Interviewer: The target is a 5'-3' exonuclease from Akkermansia, or possibly one domain of it: MTESTPKRLFILDGMALAYRAHFAFFSNPIRNSKGVNTSAVYGFANTLLSILEQEHPTHIAACFDTSAPTARHKLYPEYKANRESMPEELSVQIPIIFSLLEAMNIPILRYEGYEADDTIGTLARIADDTKEFHTYMVSQDKDLGQLISPSCYLWRPGKRGNDHEVIDLEKLKEQWGIERRTR

The starting design is a 67-residue minibinder: MKTTFKEKVKEIDEEIEDEEDKKELYEMVDRLKDIFGPPDDDDDDSERLEDLIIRIIVVKWQWRRRR

This is the structural model for those sequences.
């Protein structure tokens, strides 16, 4: 029954969505009763709920990289004091986002030494190999456009979570007026 | 318009028939309040966070049914 209908896989770019939400509330952060900044958790949840409510995925997963505040930060405390480091108030929210995803039975994918884009690309390729999926990469990061294919799309959340844009291969070529290499 | 958080949770409870699922509802409410519970002196955030909690619960039960 389900095998004759294309499956709809939504892959959440967890790091990008967390950053997006954190900075969207930067000037007016949301805090819980313990004083913890939960702006990223709040915004992440809004995007996730909008997808579950509006897109009716058959499959969903969230990809995170391993640069969260873990053992890695202990190994390179002085050398990673650059501006690319995750803000402290955002890093404490990542475990909370994991708790939310687990409560909703949504698998979390992350692998030591791999960034979220690598994990997203790998999962999308696996799904494409089955020839059973339409895959939607959920991120505001247009750099993921390099992963767009005939069966893999970029789903960009809108400003309020109910106004999104889907970028397929045809739209990608039109938006940039650039002849892309094969994907 | 002035439906309280408790009244919204009760409405969800009334739509659930299974007693085990009702128990899970209140356990999830408690867990989400630990995550999102606003500071006492911030009324705007309190209502916004309570609405989020309700929305999460509703969507979770809809998502669970697809399994």
């Amino acid at each position: 029954m389900t095998e004759s209908t294309p499956k709809r896989l939504f892959i959440l770019d967890g790091m990008a969505l967390a950053y997006r939400a954190h900075f969207a509330f930067f000037s007016n952060p949301i805090r819980n009763s313990k004083g913890v900044n939960t702006s990223a958790v709040y915004g992440f949840a809004n995007t996730l709920l909008s997808i579950l409510e509006q897109e009716h995925p058959t499959h969903i997963a969230a990809c995170f990289d391993t640069s969260a505040p873990t053992a890695r930060h202990k190994l390179y405390p002085e050398y990673k004091a650059n501006r690319e480091s995750m803000p402290e108030e955002l890093s404490v929210q990542i475990p909370i986002i994991f708790s939310l995803l687990e409560a909703m039975n949504i698998p979390i994918l992350r692998y030591e030494g791999y960034e979220a884009d690598d994990t997203i690309g790998t999962l999308a390729r696996i799904a494409d190999d089955t020839k059973e999926f339409h895959t939607y990469m959920v991120s505001q990061d247009k750099d993921l456009g390099q992963l767009i294919s005939p069966s893999c799309y970029l789903w960009r959340p809108g400003k309020r979570g109910n106004d999104h844009e889907v970028i397929d291969l045809e739209k990608l070529k039109e938006q940039w007026g650039i002849e892309r290499r094969t994907r | 318009m002035k439906t309280t958080f408790k009244e919204k949770v009760k409405e969800i409870d009334e739509e659930i028939e299974d007693e085990e699922d009702k128990k899970e509802l209140y356990e999830m409410v408690d867990r989400l309040k630990d995550i999102f519970g606003p500071p006492d002196d911030d009324d705007d955030d309190s209502e916004r966070l309570e609405d989020l909690i309700i929305r999460i619960i509703v969507v979770k039960w809809q998502w669970r049914r697809r399994r």

Where do they meet?

Designer: The binder's second and third helices lie against a largely helical surface, including target residues Val41 to Glu53 and Ile96 to Met104, with loops at its edges. All structures and effects on binding here are computational predictions, not measurements.

Interviewer: What happens with methionine in place of both Phe36 and Arg55 in the binder?

Designer: Phe36 rests on target Val41, while Arg55 hydrogen-bonds to target Asn46 and Ser50, lies against Leu49 and forms a salt bridge with Glu53. Predicted affinity falls sharply, and the variant has no reliable pose. Methionine cannot supply arginine's polar bonds, though losing the aromatic ring may also matter.

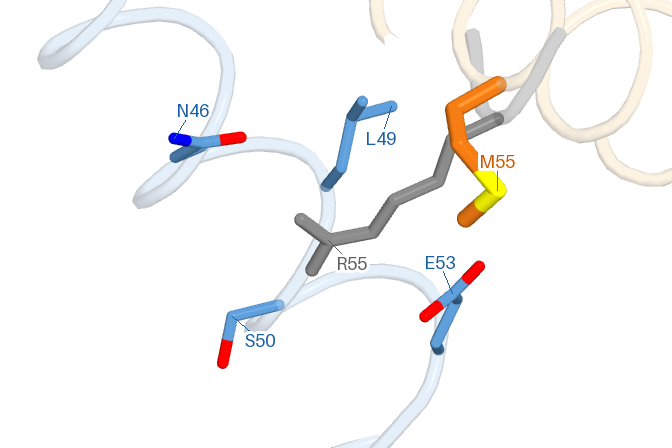
Methionine in place of Arg55 near target Asn46, Leu49, Ser50 and Glu53, with the old side chain gray, the new one orange and target residues blue. These views use one predicted model apiece and draw its polar contacts as dashes; the discussion ignores those that don't recur across predictions.

Interviewer: And asparagine in place of Asp34, with lysine in place of Leu52?

Designer: Binder Asp34 grazes target Asn32, and binder Leu52 sits against target Tyr42 and Ala45. This variant is predicted to bind far more weakly, with no dependable placement. Burying a charge on that nonpolar patch is a plausible cause, although neither substitution appears alone.

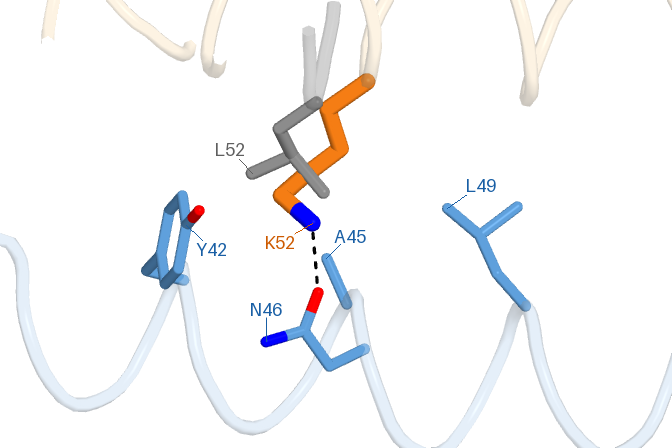
Lysine in place of binder Leu52, with target Tyr42, Ala45, Asn46 and Leu49.

Interviewer: What about proline in place of Arg67?

Designer: The binder's terminal arginine has no consistent target contact. The substitution is computed to be unfavorable, leaving the pose uncertain. The contacts don't explain why.

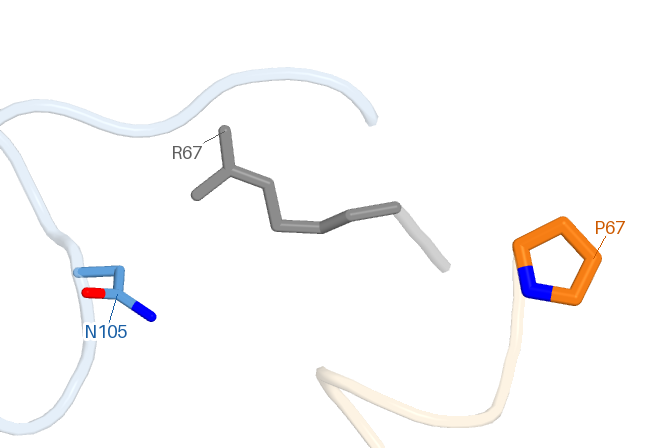
Proline in place of Arg67 near target Asn105, with the variant overlaid on the parent's pose.

Interviewer: Take lysine in place of the binder's Leu49, and arginine in place of its Lys60.

Designer: Leu49 nestles against target Ile30 and Tyr42, while Lys60 only brushes target Ala103 and Met104. Predicted affinity falls, and no trustworthy pose emerges. A charge may suit those hydrophobic neighbors of position 49 poorly, but the arginine could contribute.

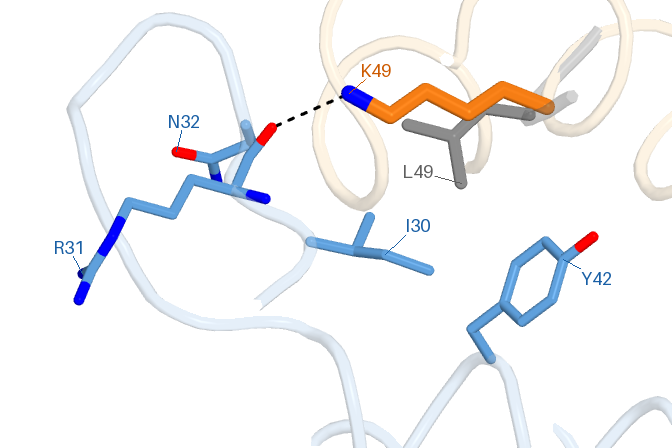
Lysine in place of binder Leu49, with target Ile30, Arg31, Asn32 and Tyr42.

Interviewer: How about methionine in place of the binder's Leu52, and threonine in place of its Val59?

Designer: The leucine contacts target Tyr42 and Ala45, and the valine meets target Leu49, Leu52 and Glu53. Predicted affinity rises, making this variant the parent sequence. Met52 keeps both contacts and reaches target Asn46 and Leu49. Thr59 retains valine's packing and adds a hydrogen bond to Glu53. Longer reach and a well-placed hydroxyl could both help.

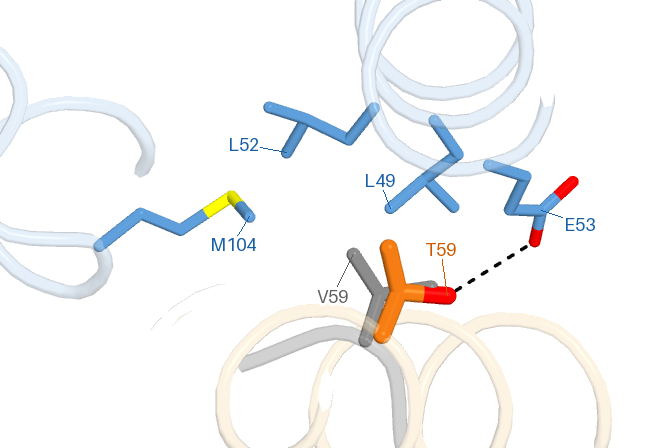
Threonine in place of Val59, with target Leu49, Leu52, Glu53 and Met104.

Interviewer: What does threonine in place of Pro38 do, together with arginine in place of Lys60?

Designer: Binder Pro38 skims target Ser33. Lys60 now lies on target Met104 and hydrogen-bonds to the Ala103 backbone. The pair is computed to be unfavorable. Thr38 finds no stable partner, Arg60 keeps only the Met104 contact, and binder Arg31 loses a salt bridge to target Glu102. Lost polar bonds or a looser binder loop might be responsible.

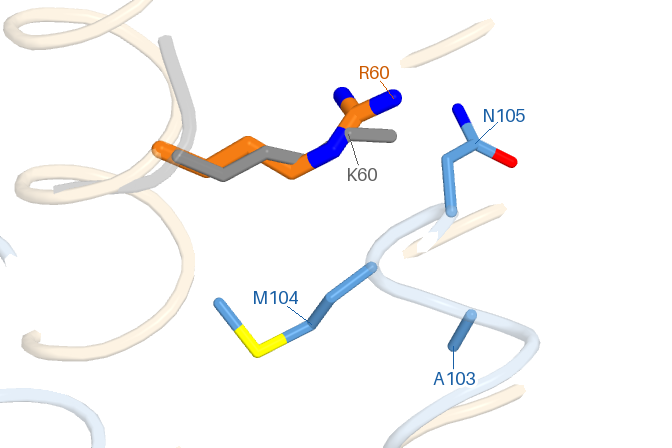
Arginine in place of Lys60, with target Ala103, Met104 and Asn105.

Interviewer: And serine in place of Arg66?

Designer: This binder arginine leans on target His56 and hydrogen-bonds to it. The variant is predicted to bind more tightly and becomes the parent sequence. Yet Ser66 makes no lasting contact, and binder Lys60 loses its backbone hydrogen bond, so the contacts don't account for the gain.

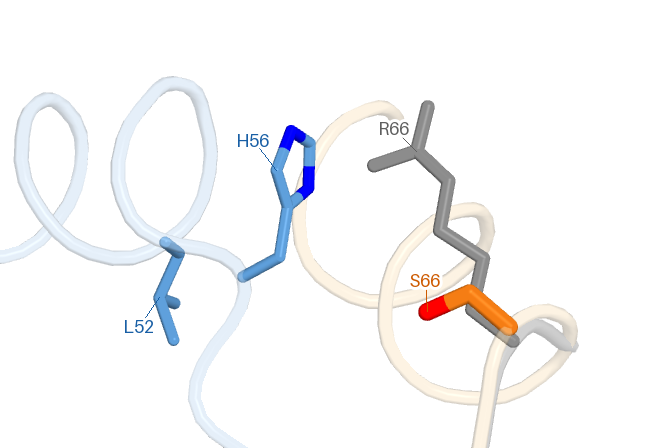
Serine in place of Arg66, with target Leu52 and His56.

Interviewer: What about tyrosine in place of Arg55?

Designer: In this parent, Arg55 bonds to target Asn46, packs against Leu49 and pairs with Glu53. Predicted affinity falls. Tyrosine still touches Leu49 and hydrogen-bonds to Glu53, but the salt bridge and Asn46 bond disappear, as does binder Thr59's bond to Glu53. New contacts elsewhere don't compensate, suggesting that this position prefers a positive charge with several hydrogen-bond donors.

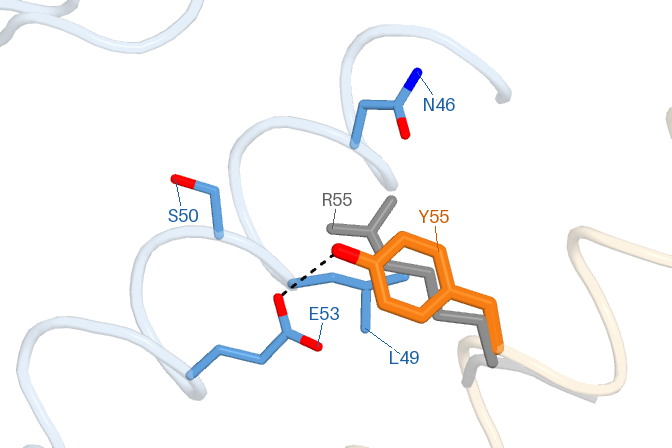
Tyrosine in place of Arg55, with target Asn46, Leu49, Ser50 and Glu53.

Interviewer: Consider serine in place of the binder's Arg31, with methionine in place of its Trp63.

Designer: Arg31 forms a salt bridge with target Glu102 and touches Ala103. Trp63 covers target Leu52 and Ile60 and hydrogen-bonds to the Pro57 backbone. Much weaker binding is predicted. Ser31 has no regular contact, and Met63 reaches only Leu52. Both replacements are smaller, so the loss may be shared between the two patches.

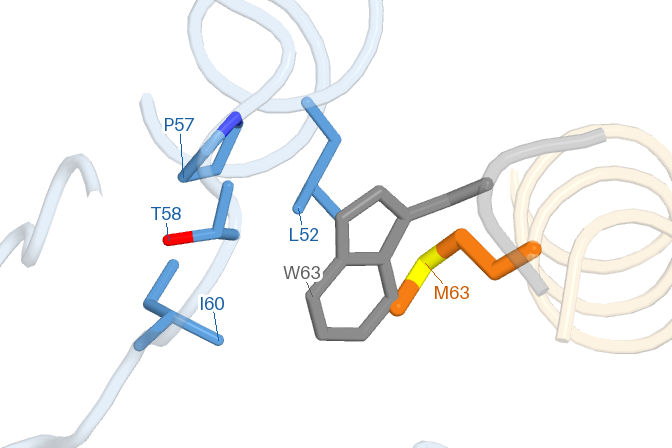
Methionine in place of Trp63, with target Leu52, Pro57, Thr58 and Ile60.

Interviewer: And tyrosine in place of Trp63, with glutamine in place of Arg67?

Designer: Trp63 has those same partners, while Arg67 now hydrogen-bonds to the backbone of target Thr58. The combination is computed to be unfavorable. Tyr63 contacts target Leu52 and Pro57 and keeps the backbone bond, but misses Ile60. Gln67 holds on to nothing. Either loss could matter.

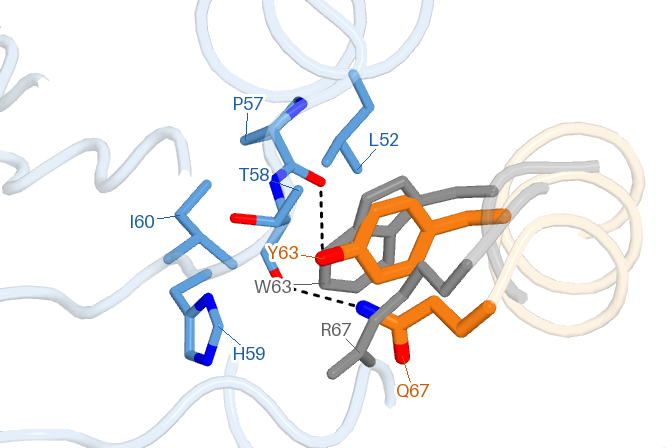
Tyrosine in place of Trp63 and glutamine in place of Arg67, with target Leu52, Pro57, Thr58, His59 and Ile60.

Interviewer: Suppose tyrosine in place of Trp63 comes with alanine in place of Lys60.

Designer: Lys60 rests on target Met104, and Trp63 spans target Leu52, Ile60 and the Pro57 backbone. Predicted affinity falls. Ala60 still meets Met104, and Tyr63 packs against Leu52 and Ile60 without the hydrogen bond. In neither variant does tyrosine reproduce all of tryptophan's contacts, perhaps because its single ring cannot pack and bond as broadly.

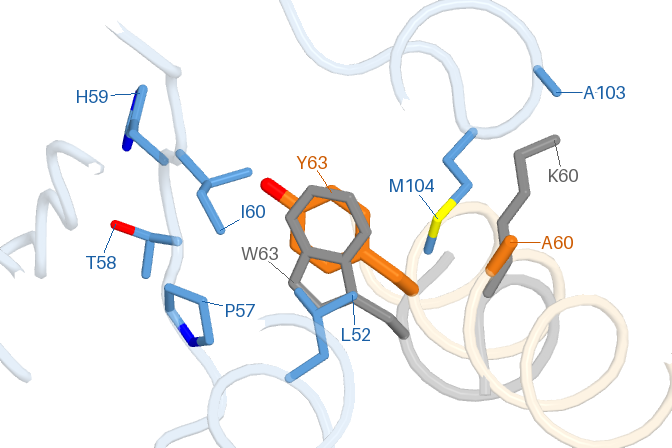
Alanine in place of Lys60 and tyrosine in place of Trp63, with target Leu52, Pro57, Ile60, Ala103 and Met104.

Interviewer: What about threonine in place of Ile56, with alanine in place of Lys60?

Designer: Both binder residues touch target Met104, and Ile56 also meets target Leu49. This variant is predicted to bind more tightly, so it is the new parent sequence. Thr56 keeps both partners, Ala60 just grazes Met104, and binder Phe36 gains target Ala45. Smaller side chains may let the helices settle better, but neither substitution can take the credit alone.

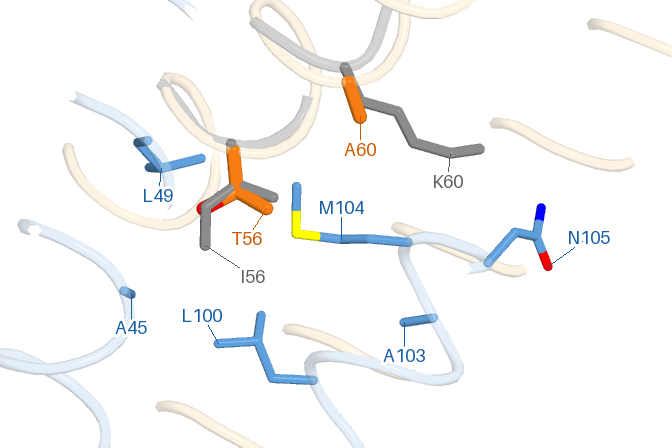
Threonine in place of Ile56 and alanine in place of Lys60, with target Ala45, Leu49, Leu100, Ala103 and Met104.

Interviewer: And glycine in place of Ala60, with lysine in place of Arg64?

Designer: Both lightly touch target Met104, and Arg64 also brushes Ala103 and Asn105. Predicted affinity falls. Gly60 remains marginal, while Lys64 bonds to the Ala103 backbone and lies against Asn105. However, binder Trp63 trades its backbone bond for packing on target Pro57 and His59. That shift, or glycine's tendency to destabilize helices, may outweigh the gains.

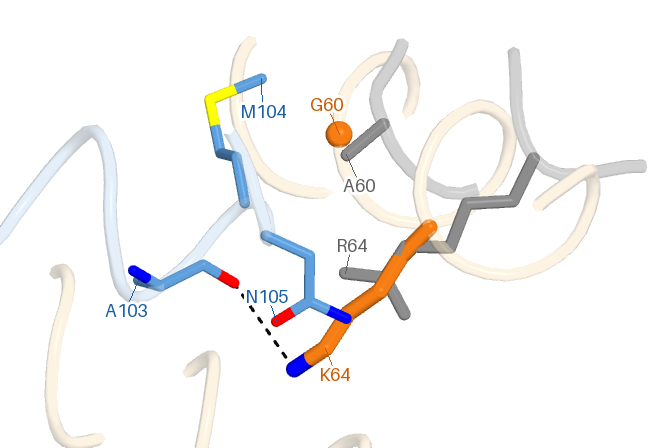
Glycine in place of Ala60 and lysine in place of Arg64, with target Ala103, Met104 and Asn105.

Interviewer: What does lysine in place of the binder's Arg31 do?

Designer: In this parent, the arginine's only partner is target Ala103. Predicted affinity is essentially unchanged, and the parent sequence stays. Lysine makes the same contact, probably because both side chains have long aliphatic stems.

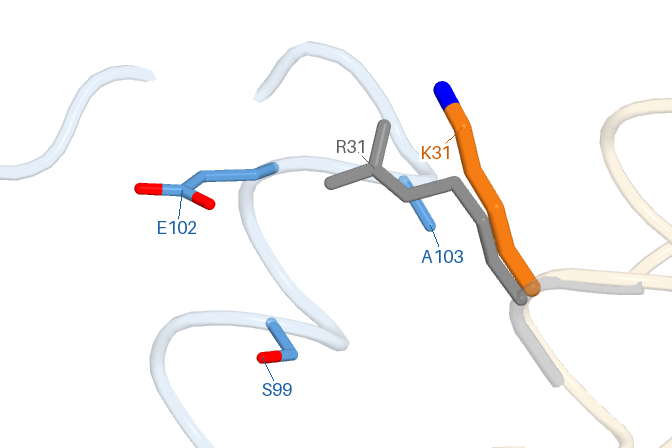
Lysine in place of binder Arg31, with target Ser99, Glu102 and Ala103.

Interviewer: How about asparagine in place of that Arg31, with methionine in place of Arg64?

Designer: Arg31 lies on target Ala103, while Arg64 skims Ala103, Met104 and Asn105. The variant is predicted to bind more weakly. Met64 packs against Met104 and Asn105, but the shorter Asn31 scarcely reaches Ala103, and binder Trp63 again loses its backbone bond. The added packing apparently doesn't offset those losses.

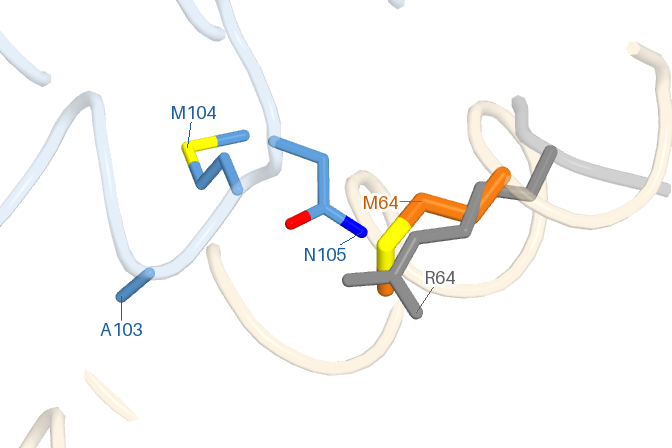
Methionine in place of Arg64, with target Ala103, Met104 and Asn105.

Interviewer: Take leucine in place of Met28, with lysine in place of the binder's Arg31.

Designer: Met28 makes glancing contact with target Ala103 and Met104, and Arg31 rests on Ala103. The result is computed to be unfavorable. Both new residues pack against Ala103, but binder Trp63 loses its backbone bond and Thr59 its packing on target Glu53. Since the lysine alone makes little difference, the branched leucine is the likelier cause, perhaps by nudging the binder's position.

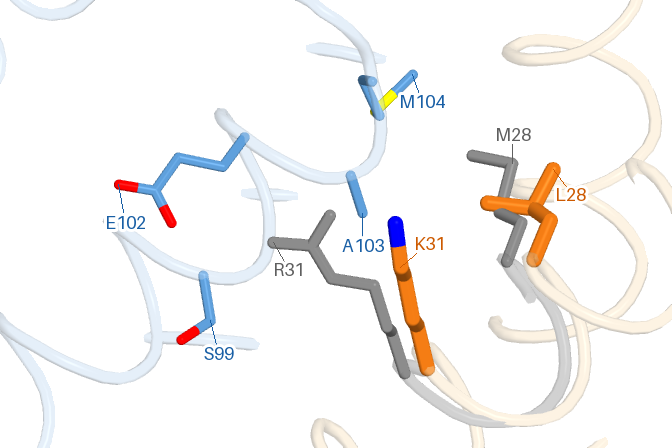
Leucine in place of Met28 and lysine in place of binder Arg31, with target Ser99, Glu102, Ala103 and Met104.

Interviewer: And lysine in place of the binder's Arg31, with leucine in place of Met52?

Designer: Arg31 touches target Ala103, and Met52 spans target Tyr42, Ala45 and Asn46. Predicted affinity falls. Lys31 keeps its contact, but the leucine misses Asn46, and binder Phe36 loses Ala45. With the lysine about neutral by itself, this points to methionine's longer, flexible chain as the better fit.

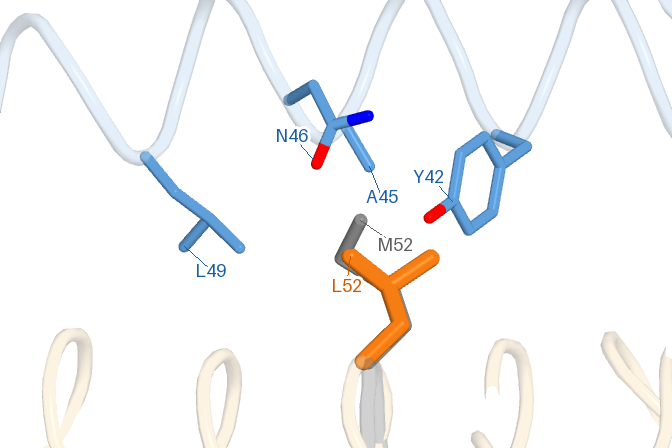
Leucine in place of Met52, with target Tyr42, Ala45, Asn46 and Leu49.

Interviewer: What about isoleucine in place of both Phe36 and Leu49 in the binder?

Designer: Phe36 covers target Val41 and Ala45, while Leu49 meets target Ile30 and Asn32. Predicted affinity falls steeply. Ile36 has only a backbone hydrogen bond to Asn32, and Ile49 leaves Ile30 to contact Asn32, Thr38, Val41 and Tyr42. Binder Ile35 also loses target Ser99 and Leu100. The hydrophobic cluster appears to rearrange, suggesting that shape matters as well as nonpolar character.

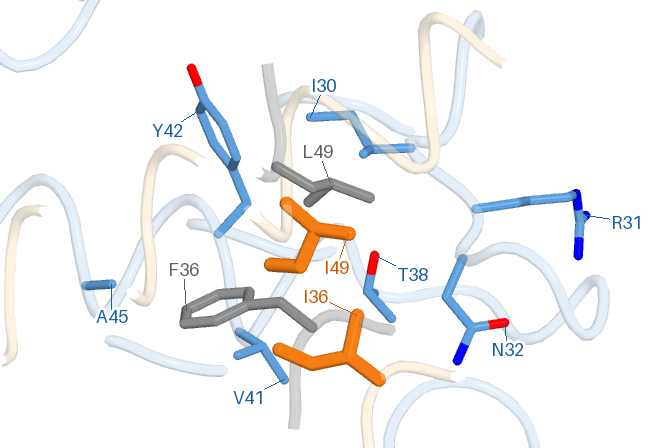
Isoleucine in place of Phe36 and binder Leu49, with target Ile30, Asn32, Thr38, Val41, Tyr42 and Ala45.

Interviewer: Which design comes out best overall?

Designer: The one carrying Met52, Thr56, Thr59, Ala60 and Ser66. It has a confidently modelled interface and is predicted to bind far more tightly than the starting design.

Its sequence is: MKTTFKEKVKEIDEEIEDEEDKKELYEMVDRLKDIFGPPDDDDDDSERLEDMIIRTIVTAWQWRRSR

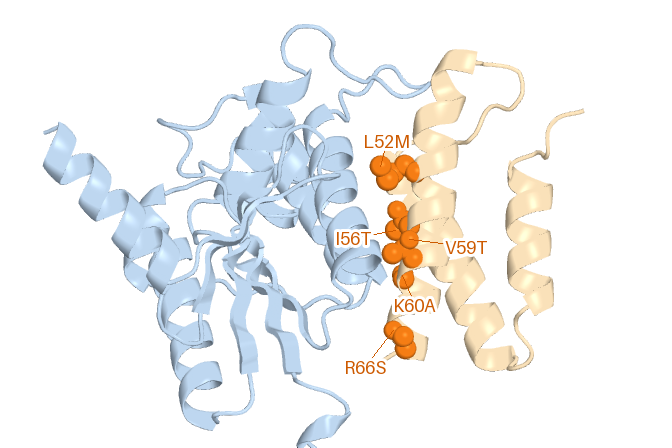
The final complex, with the target pale blue, the binder pale orange and side chains that differ from the start as orange spheres.

Interviewer: So what does this target want from a binder?

Designer: The predictions favor a well-fitted hydrophobic center. Binder Phe36 covers target Val41 and Ala45, Met52 reaches across Tyr42, Ala45 and Asn46, and Leu49 meets Ile30. Binder Ile35 and Arg48, never varied, add packing against target Ile96 and Leu100, and Ile30 and Tyr42, respectively.

Beside that center, they favor arginine at binder position 55 and threonine at 59, both engaging target Glu53, and tryptophan at 63 to cover target Leu52 and Ile60 while bonding to the Pro57 backbone. Threonine at 56 with alanine at 60 suits the surface around target Met104. Position 31 accepts arginine or lysine, and serine is preferred to arginine at 66.

They argue against proline at 67 and tyrosine at 55. On evidence from paired substitutions, they also disfavor lysine at 49 or 52, smaller residues at 36 or 63, short side chains at 31, leucine at 28 and glycine at 60. Extra contacts at the rim do not appear to be worth disturbing the central packing or the tryptophan's hydrogen bond.